The target is acylphosphatase from Sordariomycetes.

Target sequence: MATKRVYFLAHGGMVQGVGFRYFTRHEAKKHNLTGWVRNTDSNQVEGEAQGDDTALAEFLKKVNVGPEGSHVVKLDKEDRDPVDTEKEFVVRR

Starting binder sequence: NNNMSAEEKSLQKQLDAGDAAKKRILDILIKSPTAQEAFAKIKAYARKTGFDKVINKFMPIPVKEATDNHIFRILDEIDAYQERLDQRIRALQ

All structures and effects on binding described here were computed, and none was tested by experiment.

## Step 1: D86N

D86N, in helix 4 of the binder, placed far below the starting design in predicted binding. D86 had formed a salt bridge with target R93, and with asparagine there the binder could not be positioned reliably. Asparagine keeps the size of aspartate but drops its charge, which suggested that the charge was what mattered.

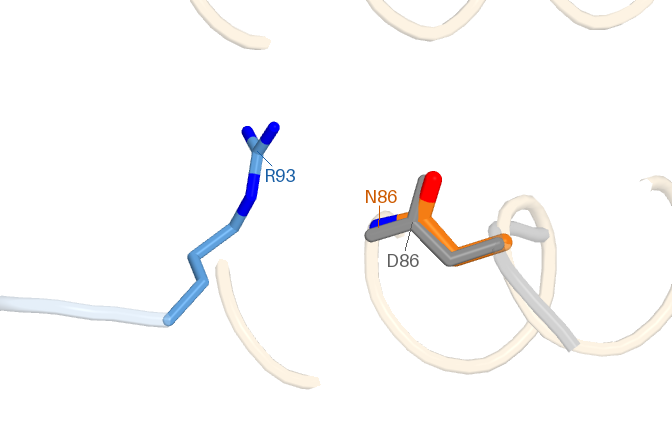
D86N near target R93, with the variant laid onto the earlier pose, the old side chain in gray, the new one in orange and the target in blue. Dashes in these pictures mark polar contacts in a single prediction; the text goes by what most predictions agree on, which may be fewer bonds.

## Step 2: F72L

F72L, also in helix 4, was predicted to strongly disfavor complex formation relative to the current lead, still the starting design. The phenylalanine had rested against target G19, Y22, F23 and H26, whereas the leucine variant had no dependable binding mode. Leucine is hydrophobic too, but probably could not replace a flat ring on this largely aromatic surface.

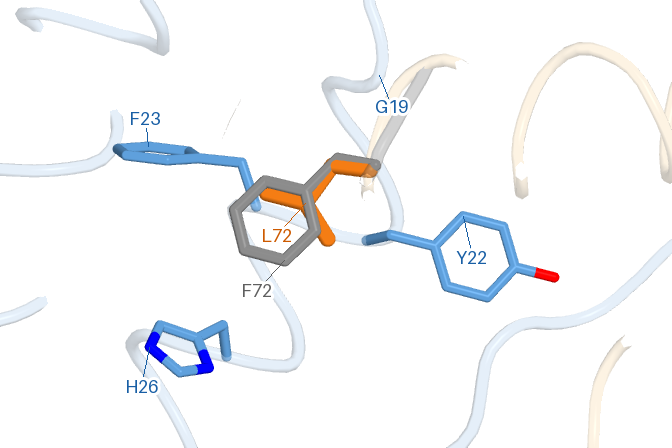
F72L laid onto the earlier pose, with target G19, Y22, F23 and H26.

## Step 3: D76T

Next came D76T in helix 4, which worsened modeled binding. D76 had hydrogen-bonded to the backbone of target V18 and G19, lain against G19 and formed a salt bridge with R21. Threonine only touched target G17. A new hydrogen bond from binder N69 to target E68 apparently did not make up for the lost carboxylate.

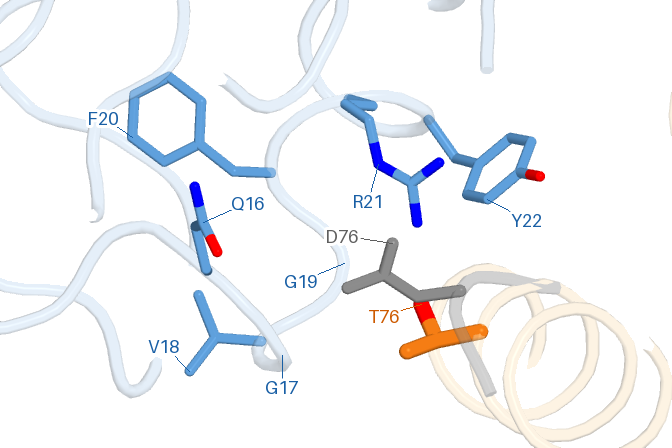
D76T beside the target stretch from Q16 to Y22.

## Step 4: F72V

The F72V variant's predicted engagement with the target faded sharply. No credible complex emerged to replace the one in which the ring met target G19, Y22, F23 and H26. Valine was probably too short to span that patch, and it also tends to suit helices poorly.

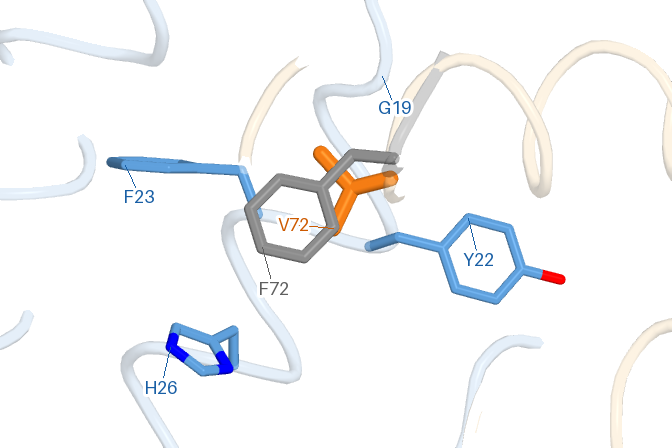
F72V overlaid on the earlier pose, facing target G19, Y22, F23 and H26.

## Step 5: L75I

For L75I in helix 4, the computed verdict on binding was much worse. L75 had leaned on target Y22, and the variant's placement was uncertain. Isoleucine has the same size and a similar hydrophobicity but branches closer to the backbone, so the position appeared sensitive to shape.

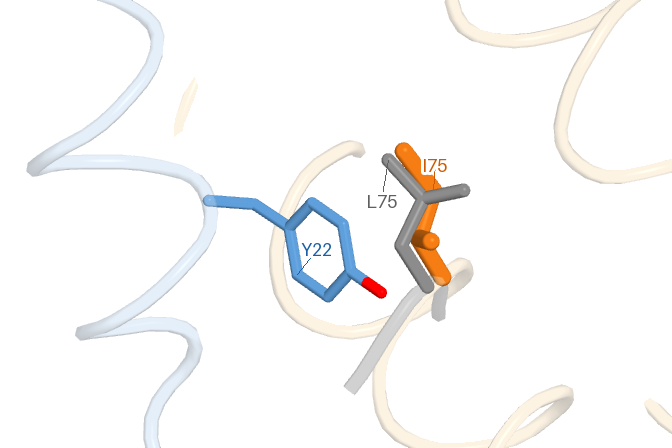
L75I next to target Y22.

## Step 6: F72I

F72I ranked far below the current lead in predicted binding. As with leucine and valine, there was no trustworthy fit to the target patch of G19, Y22, F23 and H26. The shared result suggested that binder position 72 needed the breadth or aromatic character of a ring.

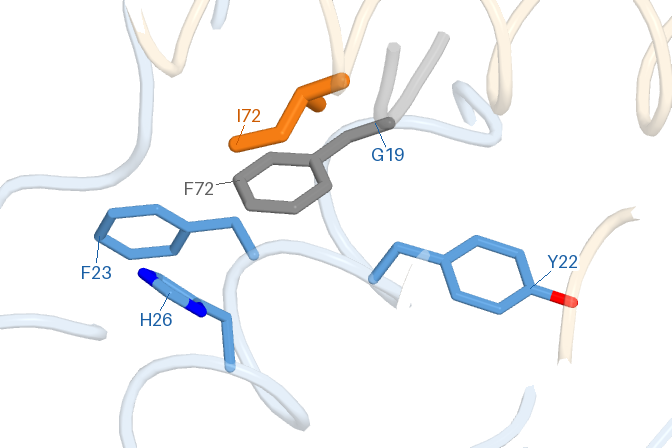
F72I with target G19, Y22, F23 and H26.

## Step 7: L26K

L26K, in helix 1, was expected to disfavor complex formation. Leucine had packed against target R25, while lysine held no lasting contact, although binder N69 gained a hydrogen bond to the backbone of target E68. Leucine can lie along the nonpolar stem of an arginine, whereas lysine may have been repelled by its charge.

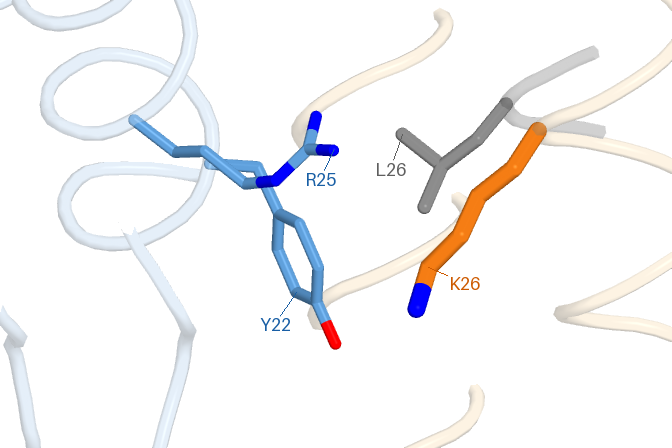
L26K near target Y22 and R25.

## Step 8: L75R

The next mutation, L75R, greatly worsened predicted binding. Where leucine had sat against target Y22, arginine left the binding mode unresolved. A long, positive side chain was plausibly a poor substitute for a compact nonpolar one, especially with target R25 nearby.

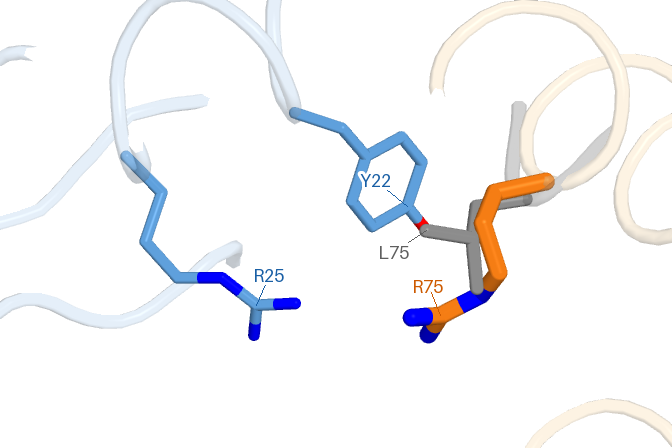
L75R alongside target Y22 and R25.

## Step 9: N69R

With N69R in helix 4, modeled engagement weakened. Asparagine had touched target P67, and arginine lay against the neighboring E68 instead. No salt bridge appeared despite the opposite charges, so the longer, more flexible side chain may have offered little in return for the lost contact.

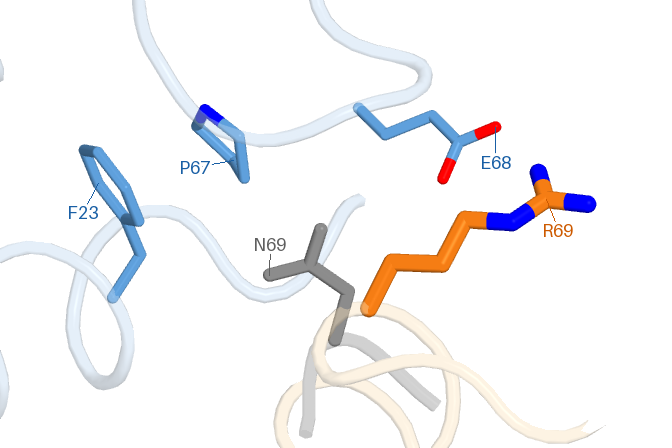
N69R with target F23, P67 and E68.

## Step 10: E77W

For E77W in helix 4, the verdict was little change in predicted binding. Neither glutamate nor tryptophan made a persistent contact with the target, which probably explained why so large a change in chemistry mattered so little. The mutation was not kept, and the starting design remained the current lead.

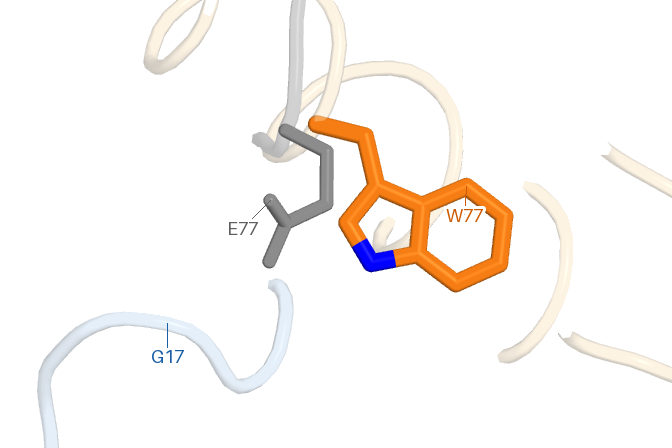
E77W shown with target G17.

## Step 11: E83D

E83D, in helix 4, placed far above the current lead in predicted binding. Glutamate had found no stable partner on the target, but aspartate formed a salt bridge with target R93, already the partner of binder D86. Binder Q82 switched from hydrogen bonding with R93 to packing against it.

Because the charge was unchanged, the gain probably came from geometry, with the shorter side chain holding its carboxylate where the arginine could meet it. E83D was carried forward, and this variant became the current lead.

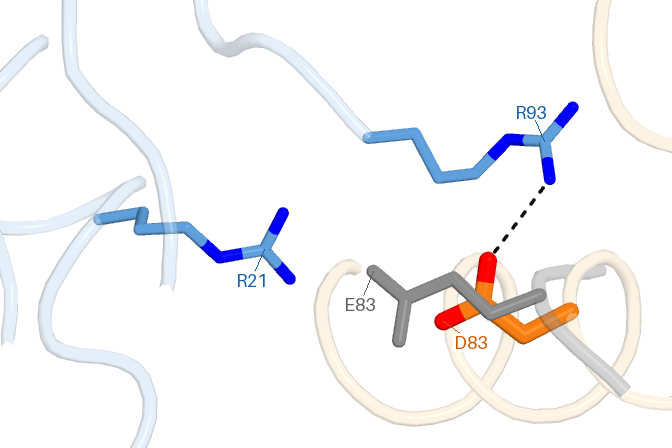
E83D with target R21 and R93.

## Step 12: D79W

D79W, in helix 4 of the new lead, was predicted to disfavor complex formation heavily. D79 had formed a salt bridge with target R21 and a hydrogen bond with Y22, while packing against both and against R93. Tryptophan kept none of these contacts, and the binder sat differently on the target. Lost charge and added bulk could both have contributed.

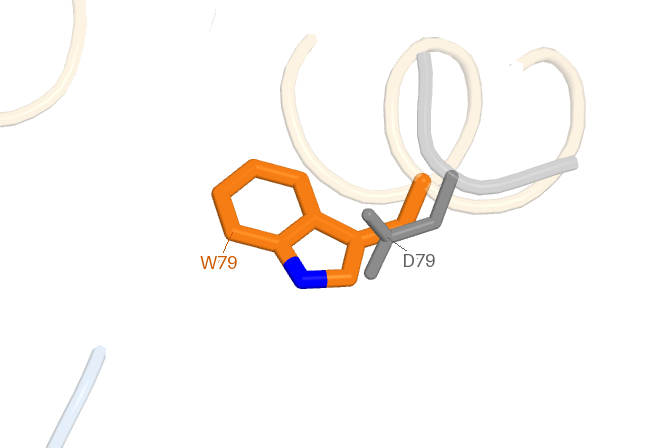
D79W, with the old binder laid onto the new pose and no target residue close enough to draw.

## Step 13: N69H

N69H followed, and it worsened computed binding. In the current lead, N69 hydrogen-bonded to the backbone of target E68. Histidine kept that bond and added packing against the same residue, so the contacts did not explain the decline.

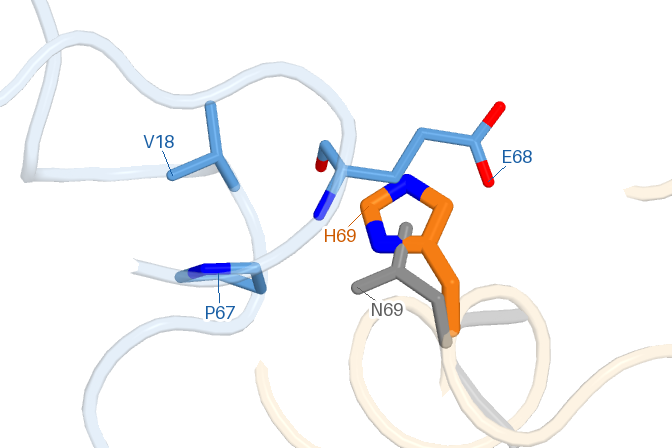
N69H near target V18, P67 and E68.

## Step 14: F72L with D83 present

When F72L was made in the lead carrying D83, predicted engagement again fell steeply. Phenylalanine had still covered target G19, Y22, F23 and H26, and leucine again gave no reliable arrangement of the two proteins. The added salt bridge to target R93 did not seem to make the ring dispensable.

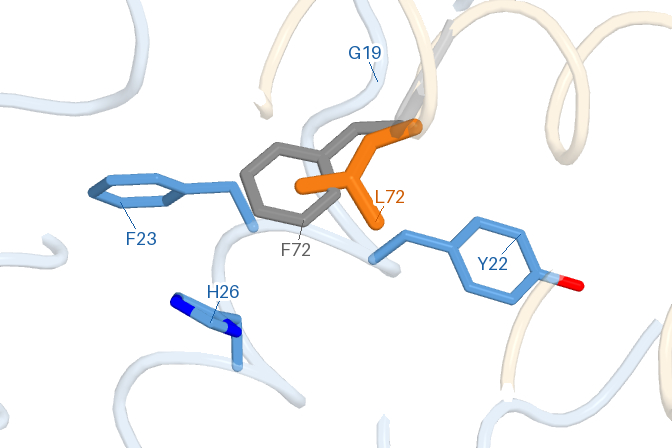
F72L superimposed on the earlier pose, beside target G19, Y22, F23 and H26.

## Step 15: R73E

For R73E in helix 4, the modeled verdict on binding was roughly steady. Glutamate rested against target V18, as arginine had. Tolerance of a charge reversal suggested that this contact relied on the nonpolar stem that both side chains have. The current lead kept R73.

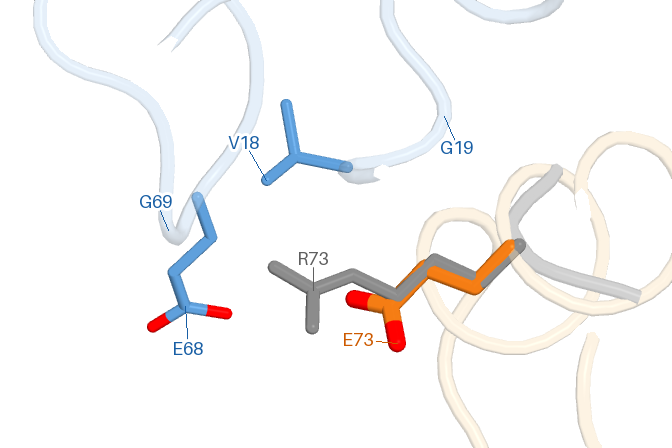
R73E with target V18, G19, E68 and G69.

## Step 16: D76L

D76L ranked below the current lead in predicted binding. Leucine touched target G17 but gave up the backbone hydrogen bonds to V18 and G19 and the salt bridge with R21. Binder D79 also stopped packing against target R21 and R93, and binder Q82 lost its contact with R93. With both polar threonine and nonpolar leucine falling short, the carboxylate looked like the useful feature at position 76.

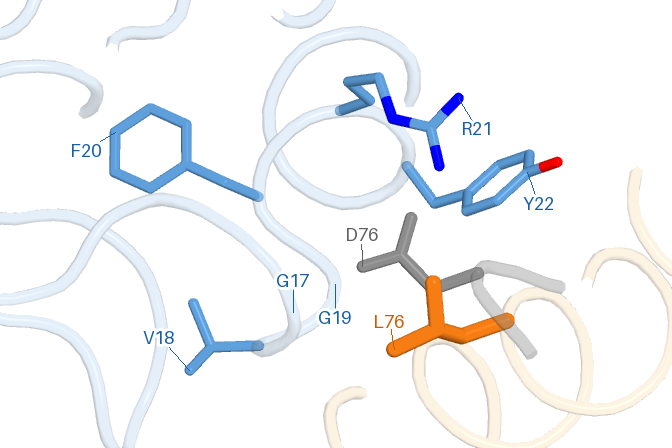
D76L beside the target stretch from G17 to Y22.

## Step 17: I30D

I30D, in helix 1, was predicted to favor complex formation. Isoleucine had made no consistent contact with the target, whereas aspartate formed salt bridges with target R25 and K29 and also packed against K29. These basic residues lie a turn apart on a target helix, where a single carboxylate can reach both.

The new pairing apparently outweighed the loss of packing between binder D79 and target R21. I30D was carried forward with E83D in the current lead.

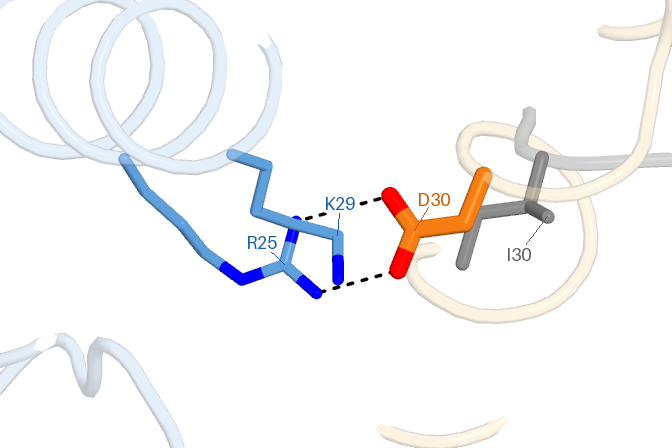
I30D with target R25 and K29.

## Step 18: L75K

Then came L75K, which made expected binding far worse. Replacing the leucine that met target Y22 left no convincing model of the complex. Burying a charge against the ring was probably costly, although the isoleucine result suggested that losing leucine's shape could have been enough.

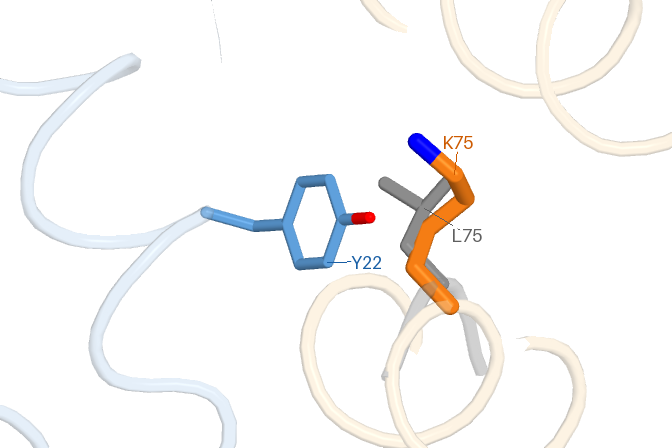
L75K next to target Y22.

## Step 19: D30E

The D30E variant's predicted engagement with the target declined. Glutamate preserved the salt bridges with target R25 and K29 and the packing against K29, and binder D79 regained its packing against target R21. The contacts therefore did not account for the result, though ordering a longer side chain may have carried a cost. D30 was retained.

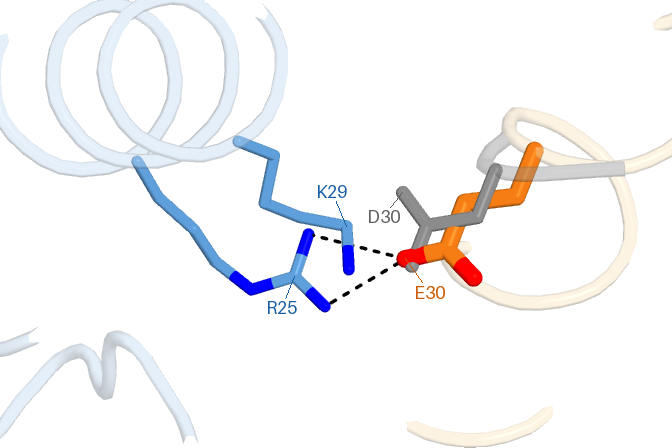
D30E facing target R25 and K29.

## The final design and what the predictions favored

The best design overall carried E83D and I30D. It ranked far above the start in predicted binding, and its interface was modeled with confidence.

Final binder sequence: NNNMSAEEKSLQKQLDAGDAAKKRILDILDKSPTAQEAFAKIKAYARKTGFDKVINKFMPIPVKEATDNHIFRILDEIDAYQDRLDQRIRALQ

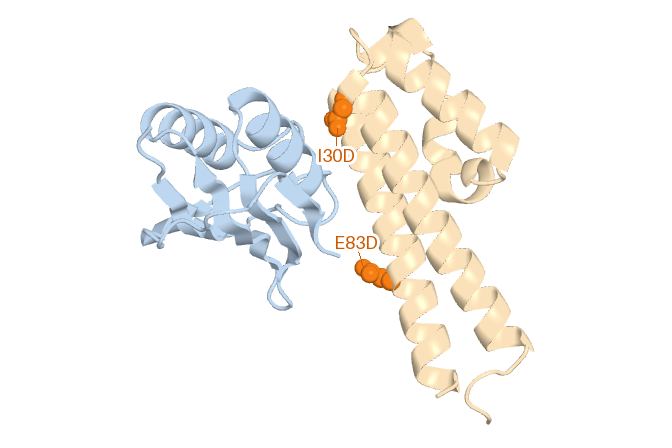
The whole final complex, with the target in pale blue, the binder in pale orange and the side chains changed by I30D and E83D as orange spheres.

The predictions favored a binder that met the target's aromatic patch with closely fitting hydrophobic side chains. That meant phenylalanine at binder position 72, against target G19, Y22, F23 and H26, and leucine at 75, against target Y22. Leucine was also preferred to lysine at binder position 26, beside target R25.

Around that patch, they favored aspartates facing the target's basic residues. Binder D76 and D79 paired with target R21, while also hydrogen bonding to the target's V18–G19 backbone and Y22, respectively. Binder D83 and D86 paired with target R93, and binder D30 with target R25 and K29. Aspartate outranked glutamate at both 30 and 83, so length appeared to matter as well as charge.

The predictions argued against aliphatic replacements at binder position 72, isoleucine at 75, positive side chains at 26 or 75, arginine or histidine at 69, and removal of the acid at 76, 79 or 86. Positions 73 and 77 each tolerated the mutation tried, without benefit. In the final model, binder L29 and D68 also contacted target H26, and binder K22 remained near the like charge of target R93, but these positions were never varied and their preferences remained unknown.